Designing an Antibody Fv Against a DUF448 Protein

The target is a DUF448 domain-containing protein from Actinomycetes, with the sequence: MAGPSPHRPERTCIGCRETAPRDQLMRLVREPAPDGTAPQIRLDPRKVAPGRGAWLHPDASCLDLALRRGGLARSFRGAVRTDQLLGDLEAFEPTIQWK

The starting binder is an antibody Fv, numbered sequentially along each chain: VH: QVQLQQSGPRLVRPSQTLSLTCAISGDSVSNSASAWSWIRQSPSRGLEWLGRTLYTARWRNDYAVSVKSRITVNPDTSRNQFTLQLNSVTPEDTALYYCARLNFVPESFDIWGQGTLVTVSS VL: QSALTQPASVSGSPGQSITISCTGTSSDVLDPNLISWYQQHPDKAPKVLLYEVSKRASGVSSRFSGSKSGNTASLTISGLQAEDQADYHCSSLGVNDSYVFGGGTKLTVL

Here is the predicted structure of the unmutated complex.
């Protein structure tokens, strides 16, 4: 019988706005643009990248809520680009229909 | 210094399509920090949100349930504008129509067009 | 009627404080912390006054303040002035990702 870890930090999902243990969420980070345009949002699968992060349940409904409700712009305090995010997610969790 | 400028006809016959255009200056219709919205106002209904378009990873649209079967909001990046199409109009669609920016940071309708009074009548 | 309920009218004299309420239900309002307030003078588009309950938009006088308790948000105008005579609308994100507006309140400055 396996018990839960005694110290599981919690984070708020930017899609559904509910808290969950950090290990149940994906971390998103911004990748600065070299030309000064809006930064790309990337998946941080190891949860180690420096800087501001945002947290998201690994399911399509929370992604859709975050995208529709401006959760990325709020979390990263400005306009962001998401051109590479779907590719990152498909590679990380290929069994989920992200589109 | 963001501005929204509206254009379109002011008289539409019943059963036809109402079409309005909102041109954006000082911002981009593809700005992911904002959604681009249509809101109408009438004495009987007050302010009524109709729908929006926004770009995040792809274009996404959301529409009020009351008009969902008849409405389309289309972005046009080459002209930096967005349009409202409301099909099969009746006199109850007579209203003052506004376009507005929904900014997400901070979340509010912070920039409004000048308004277009559209009359639907025979 | 509207998912956000406002009084149809309020009035006050110059120098007084007035409060306009905006009440929603938990079934109609998705996030009551996203209540915003708009001022609309005759023949003009609405102008945002407050967002996120109590934060003032750029250039808005500190005479305008906001609060909430439960499902009721309040806009308070202190030091009432003649130019405050206008319609006031509250708004929030509703269920189904639609935005909702209150029915509006006509403020008369006596």
């Amino acid at each position: 019988m396996a018990g839960p870890s005694p110290h599981r930090p919690e984070r708020t999902c930017i899609g559904c706005r509910e808290t969950a243990p950090r290990d149940q969420l994906m971390r998103l980070v911004r990748e600065p643009a070299p030309d000064g345009t809006a930064p790309q949002i990337r998946l941080d699968p190891r949860k180690v990248a420096p800087g501001r992060g945002a947290w998201l349940h690994p399911d399509a409904s929370c992604l859709d809520l975050a995208l529709r409700r401006g959760g990325l712009a709020r979390s990263f305090r400005g306009a962001v680009r998401t051109d590479q995010l779907l590719g990152d997610l498909e590679a990380f969790e290929p069994t989920i229909q992200w589109k | 210094q963001v501005q929204l400028q509206q254009s379109g006809p002011r008289l539409v016959r019943p059963s036809q399509t109402l079409s309005l255009t909102c041109a954006i200056s000082g911002d981009s219709v593809s700005n992911s920090a904002s959604a681009w919205s249509w809101i109408r106002q009438s004495p009987s209904r007050g302010l009524e949100w109709l729908g929006r378009t926004l770009y995040t990873a792809r274009w996404r649209n959301d529409y009020a349930v009351s008009v969902k079967s008849r409405i389309t909001v289309n972005p046009d990046t080459s002209r930096n504008q967005f349009t409202l199409q409301l099909n099969s109009v009746t006199p109850e669609d007579t209203a003052l129509y506004y376009c507005a920016r929904l900014n997400f940071v901070p979340e509010s309708f912070d920039i409004w067009g000048q308004g277009t009074l559209v009359t639907v009548s025979s | 009627q509207s998912a956000l309920t406002q009084p149809a009218s309020v009035s006050g004299s110059p120098g007084q404080s007035i409060t306009i309420s905006c009440t929603g239900t938990s079934s109609d309002v998705l996030d009551p912390n996203l209540i915003s307030w708009y001022q609309q003078h005759p023949d003009k588009a609405p102008k945002v006054l407050l967002y996120e309950v109590s934060k003032r938009a750029s250039g808005v006088s500190s005479r305008f303040s906001g609060s909430k308790s439960g499902n009721t948000a309040s806009l308070t105008i202190s030091g009432l002035q003649a130019e405050d005579q206008a319609d006031y609308h509250c708004s929030s994100l509703g269920v189904n990702d639609s935005y909702v507006f209150g029915g509006g309140t006509k403020l008369t400055v006596l």

The site is arginine-rich, centring on target residues L67, R68, R69 and R74 in helices and on a loop from R77 to T82. At the outset, the heavy chain supplies most of the contacts. Every structure and outcome described here is computed, and none comes from a measurement.

1. With Y to L at heavy position 55, predicted association seems to deteriorate sharply. The CDR-H2 tyrosine only grazes target D83, yet the leucine variant cannot be placed reliably on the target. So slight a contact does not explain the loss.

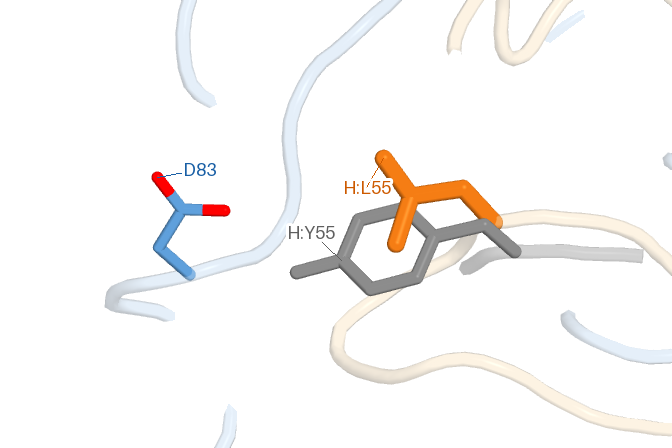
Y to L at heavy position 55 beside target D83, with the old side chain gray, the new one orange and target residues blue. These views use one predicted model apiece and draw its polar contacts as dashes; a bond that most other predictions lack is treated as absent in the text.

2. When Y to G at heavy position 55 and F to H at heavy position 104 are modeled, the complex is greatly destabilized. Heavy F104 in CDR-H3 lies against target R69 and G70, whereas the variant has no dependable binding arrangement. A more polar ring may pack less well and glycine may loosen CDR-H2, but their effects cannot be separated.

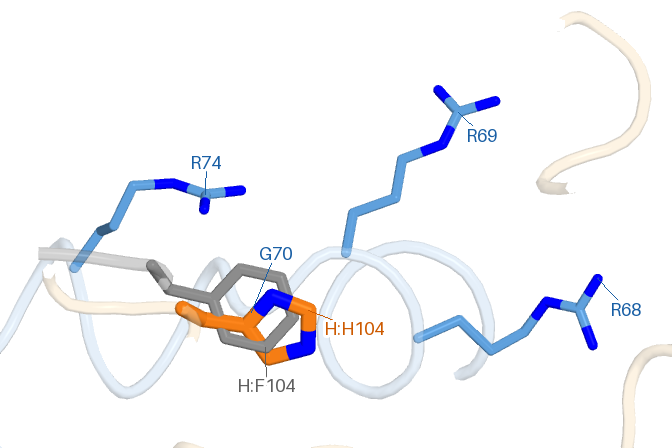
F to H at heavy position 104, with target R68, R69, G70 and R74.

3. On this prediction, A to G at heavy position 33 with R to L at heavy position 52 would make binding much weaker. Heavy A33 rests on target A79, and heavy R52 hydrogen-bonds to the backbone of target R68. The variant's placement is uncertain, perhaps because glycine lacks the methyl group and leucine the side-chain donor.

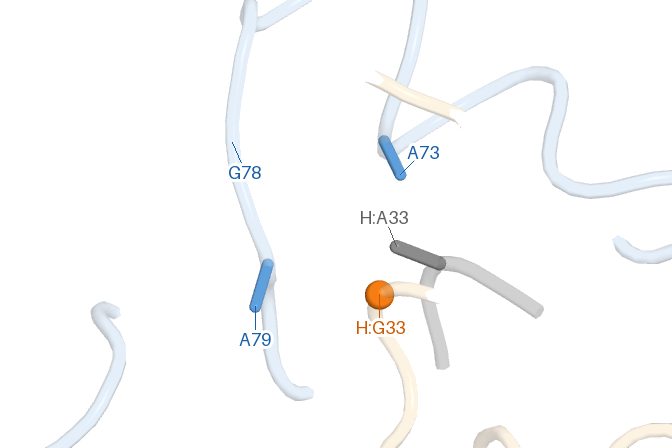
A to G at heavy position 33, with target A73, G78 and A79.

4. A to D at heavy position 57 is predicted to be about neutral for binding. A backbone hydrogen bond to target T82 gives way to a glancing contact, and heavy T56 loses its bond to target L67. New packing of heavy D62 on target R68 may compensate. The starting design remains the current lead.

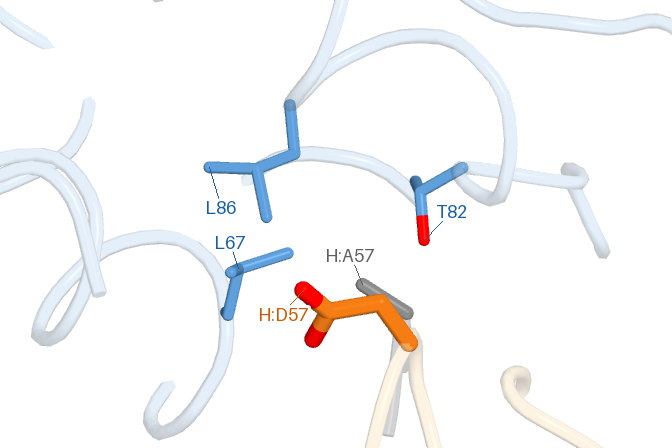
A to D at heavy position 57, with target L67, T82 and L86.

5. Pairing L to E at light position 93 with N to S at light position 96 improves predicted affinity. Neither original CDR-L3 residue contacts the target steadily. Now light E93 forms a salt bridge with target R17 and light S96 brushes target R69, although light D97 loses its bridges to target R68 and R69. The new charge pair is a plausible cause, but is not isolated. Both replacements enter the current lead.

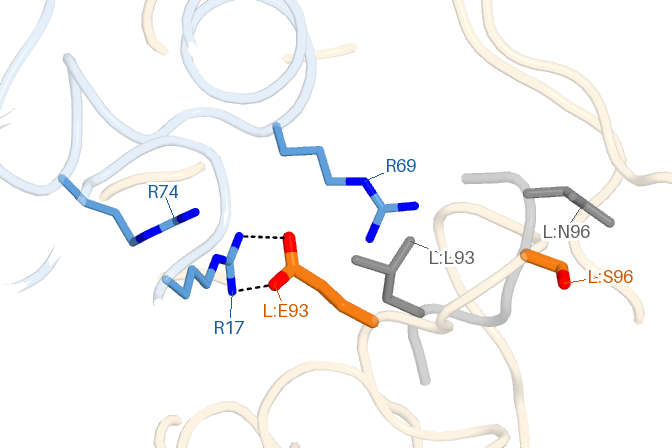
L to E at light position 93 and N to S at light position 96, with target R17, R69 and R74.

6. With A to D at heavy position 57 and E to M at heavy position 107, predicted association seems to hold. The aspartate only skims target T82, where alanine packs. Methionine exchanges a salt bridge with target R74 for packing against it, suggesting that nonpolar contact can substitute for charge here. Neither replacement is kept.

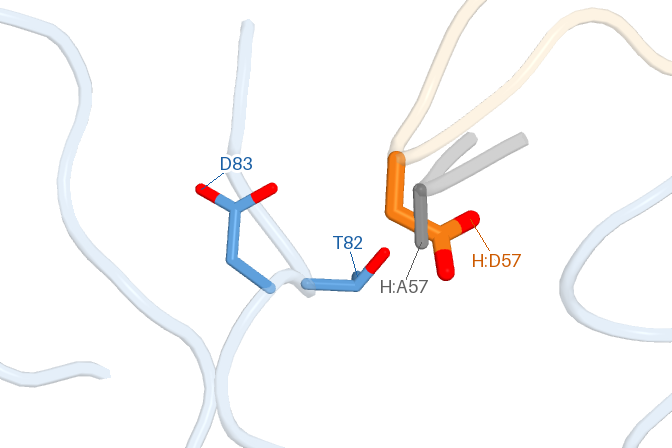
A to D at heavy position 57, with target T82 and D83.

7. When A to D at heavy position 57 is modeled alone on the current lead, the complex is essentially unaffected. Packing on target T82 becomes a hydrogen bond, while heavy T56 again loses its bond to the backbone of target L67. The exchange appears even, and alanine stays.

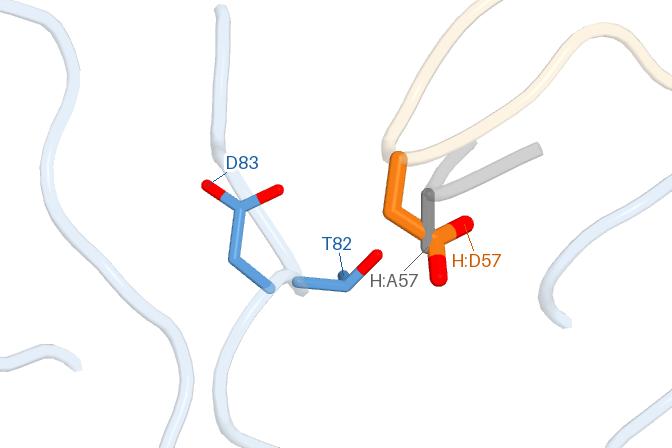
A to D at heavy position 57, beside target T82 and D83.

8. On this prediction, R to Y at heavy position 60 would make binding much stronger. Both side chains lie against target L67 and R68, and heavy A57 now also reaches that leucine, though some contacts elsewhere lapse. An aromatic ring probably suits the leucine and the arginine's aliphatic stem, while removing a positive charge from beside a basic surface. This variant becomes the current lead.

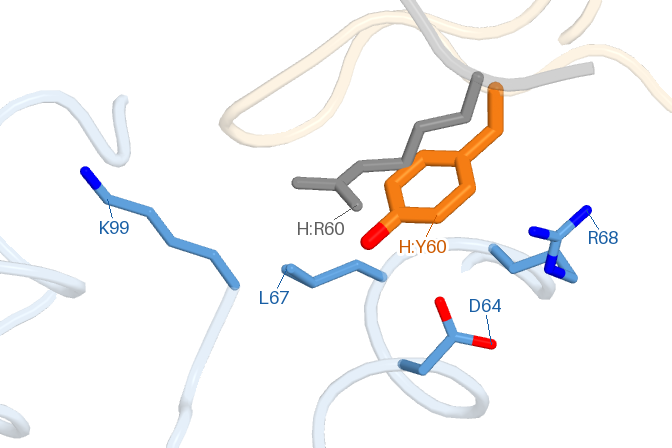
R to Y at heavy position 60, with target D64, L67, R68 and K99.

9. Y to R at heavy position 60 with E to L at light position 93 is predicted to be highly unfavorable for binding. The arginine gains a salt bridge with target D64, while the leucine forfeits the bridge to target R17 and merely grazes target R69. The recovered bridge apparently cannot offset losing both ring and carboxylate, and the current lead stands.

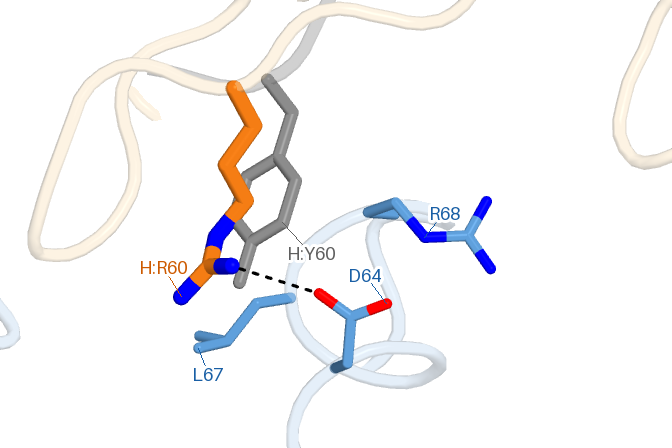
Y to R at heavy position 60, with target D64, L67 and R68.

10. L to Q at light position 34 leaves predicted affinity about as it is. This CDR-L1 leucine has only marginal contact with target R17, and glutamine makes no lasting contact, so the position seems peripheral. Leucine is retained.

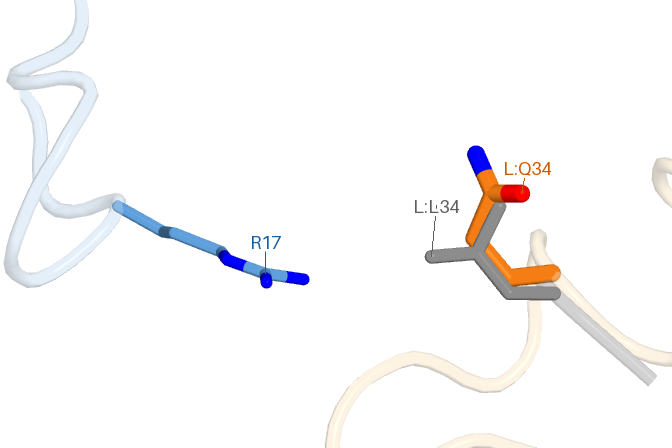
L to Q at light position 34, with target R17.

11. With Y to R at heavy position 60 and V to L at light position 95, predicted association seems to deteriorate markedly. Arginine still covers target L67 and R68, but heavy A57 loses its packing on that leucine. Light L95 makes a backbone hydrogen bond to target R69, which valine scarcely reaches. Step 8 suggests that losing tyrosine is the main cost, and neither replacement is kept.

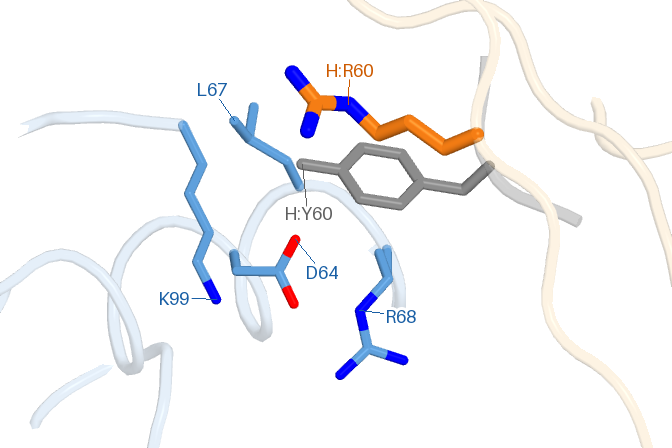
Y to R at heavy position 60, with target D64, L67, R68 and K99.

12. When R to V at heavy position 58 and E to L at light position 93 are modeled, the complex is strongly destabilized. Valine loses the arginine's faint contacts with target D64, L86, W98 and K99, and leucine cannot form the bridge to target R17. Heavy L54 and T56 also lose contacts with target R68 and L67, respectively. Either replacement could contribute, and both are dropped.

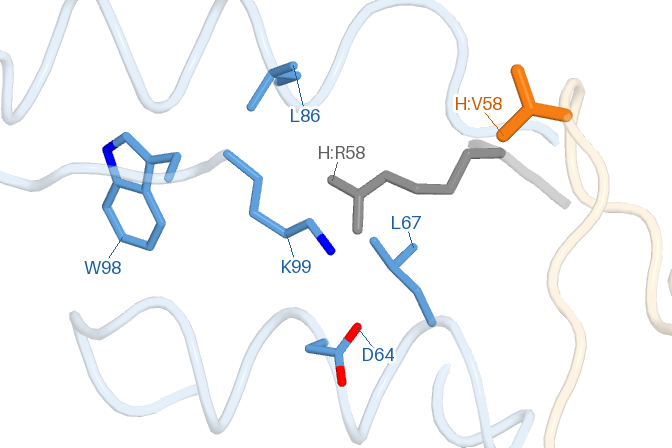
R to V at heavy position 58, with target D64, L67, L86, W98 and K99.

13. On this prediction, R to L at heavy position 52 with Y to A at heavy position 60 would make binding far weaker. The pair removes the donor to the backbone of target R68 and the ring covering target L67 and R68. No reliable placement emerges, plausibly because CDR-H2 loses its grip on the helix. The current lead is unchanged.

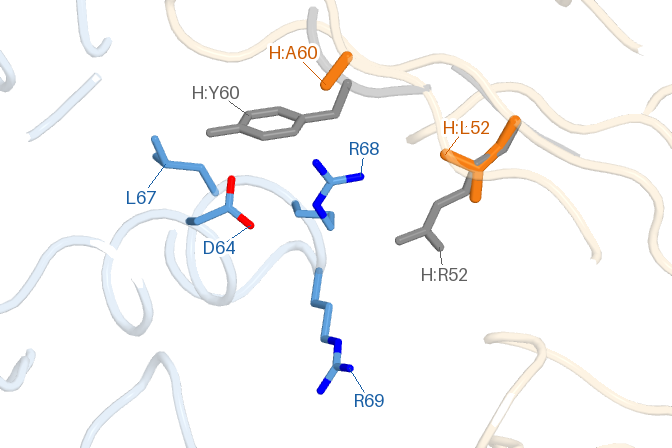
R to L at heavy position 52 and Y to A at heavy position 60, overlaid on the earlier design's pose, with target D64, L67, R68 and R69.

14. R to T at heavy position 58 is predicted to be roughly neutral for binding. Like valine, threonine gives up the faint contacts with target D64, L86, W98 and K99, so these seem dispensable. That points toward the loss of light E93 in step 12, although valine may carry its own penalty. Arginine stays.

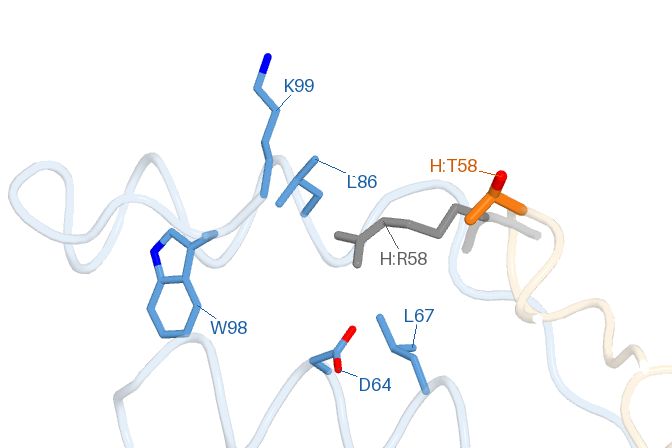
R to T at heavy position 58, with target D64, L67, L86, W98 and K99.

15. E to S at heavy position 107 weakens predicted affinity. Its salt bridge with target R74 dwindles to a slight touch, although light E93 now also pairs with that arginine. Since methionine is tolerated in step 6, serine probably lacks the necessary reach. Glutamate is retained.

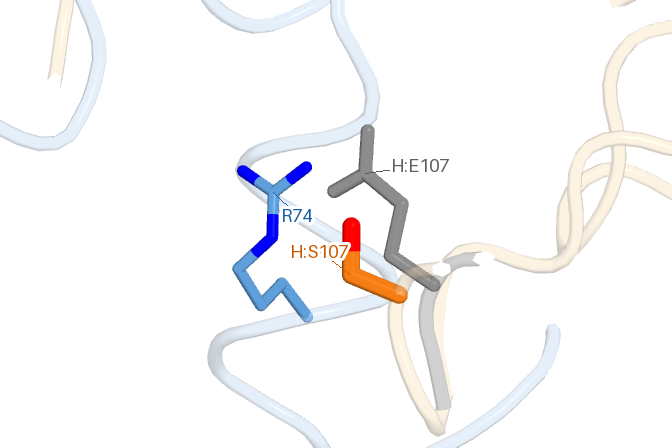
E to S at heavy position 107, with target R74.

The best design overall combines light E93, light S96 and heavy Y60, and is predicted to bind far better than the start, with a confidently modeled interface: VH: QVQLQQSGPRLVRPSQTLSLTCAISGDSVSNSASAWSWIRQSPSRGLEWLGRTLYTARWYNDYAVSVKSRITVNPDTSRNQFTLQLNSVTPEDTALYYCARLNFVPESFDIWGQGTLVTVSS VL: QSALTQPASVSGSPGQSITISCTGTSSDVLDPNLISWYQQHPDKAPKVLLYEVSKRASGVSSRFSGSKSGNTASLTISGLQAEDQADYHCSSEGVSDSYVFGGGTKLTVL

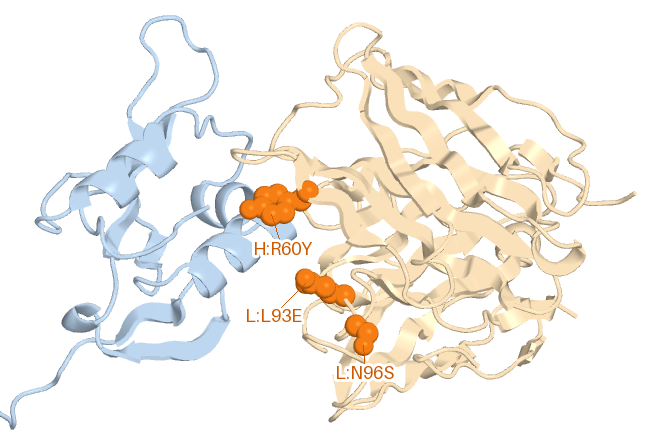
The final complex, with the target pale blue, the binder pale orange and side chains that differ from the start as orange spheres.

The predictions favor a binder that meets this basic surface with aromatic packing and well-placed acids. Tyrosine is preferred to arginine at heavy position 60, over target L67 and R68. Light E93 and heavy D62 pair with target R17 and R68, respectively, while heavy position 107 appears to need a side chain long enough to engage target R74. Heavy S32, R52 and T56 supply hydrogen bonds to the target backbone, and heavy F104 covers target R69, G70 and A73.

Heavy positions 57 and 58 and light position 34 tolerate some change without gain. The predictions argue against leucine at heavy position 55 and serine at heavy position 107 and, from paired replacements only, against giving up heavy A33, R52 or F104, or light E93.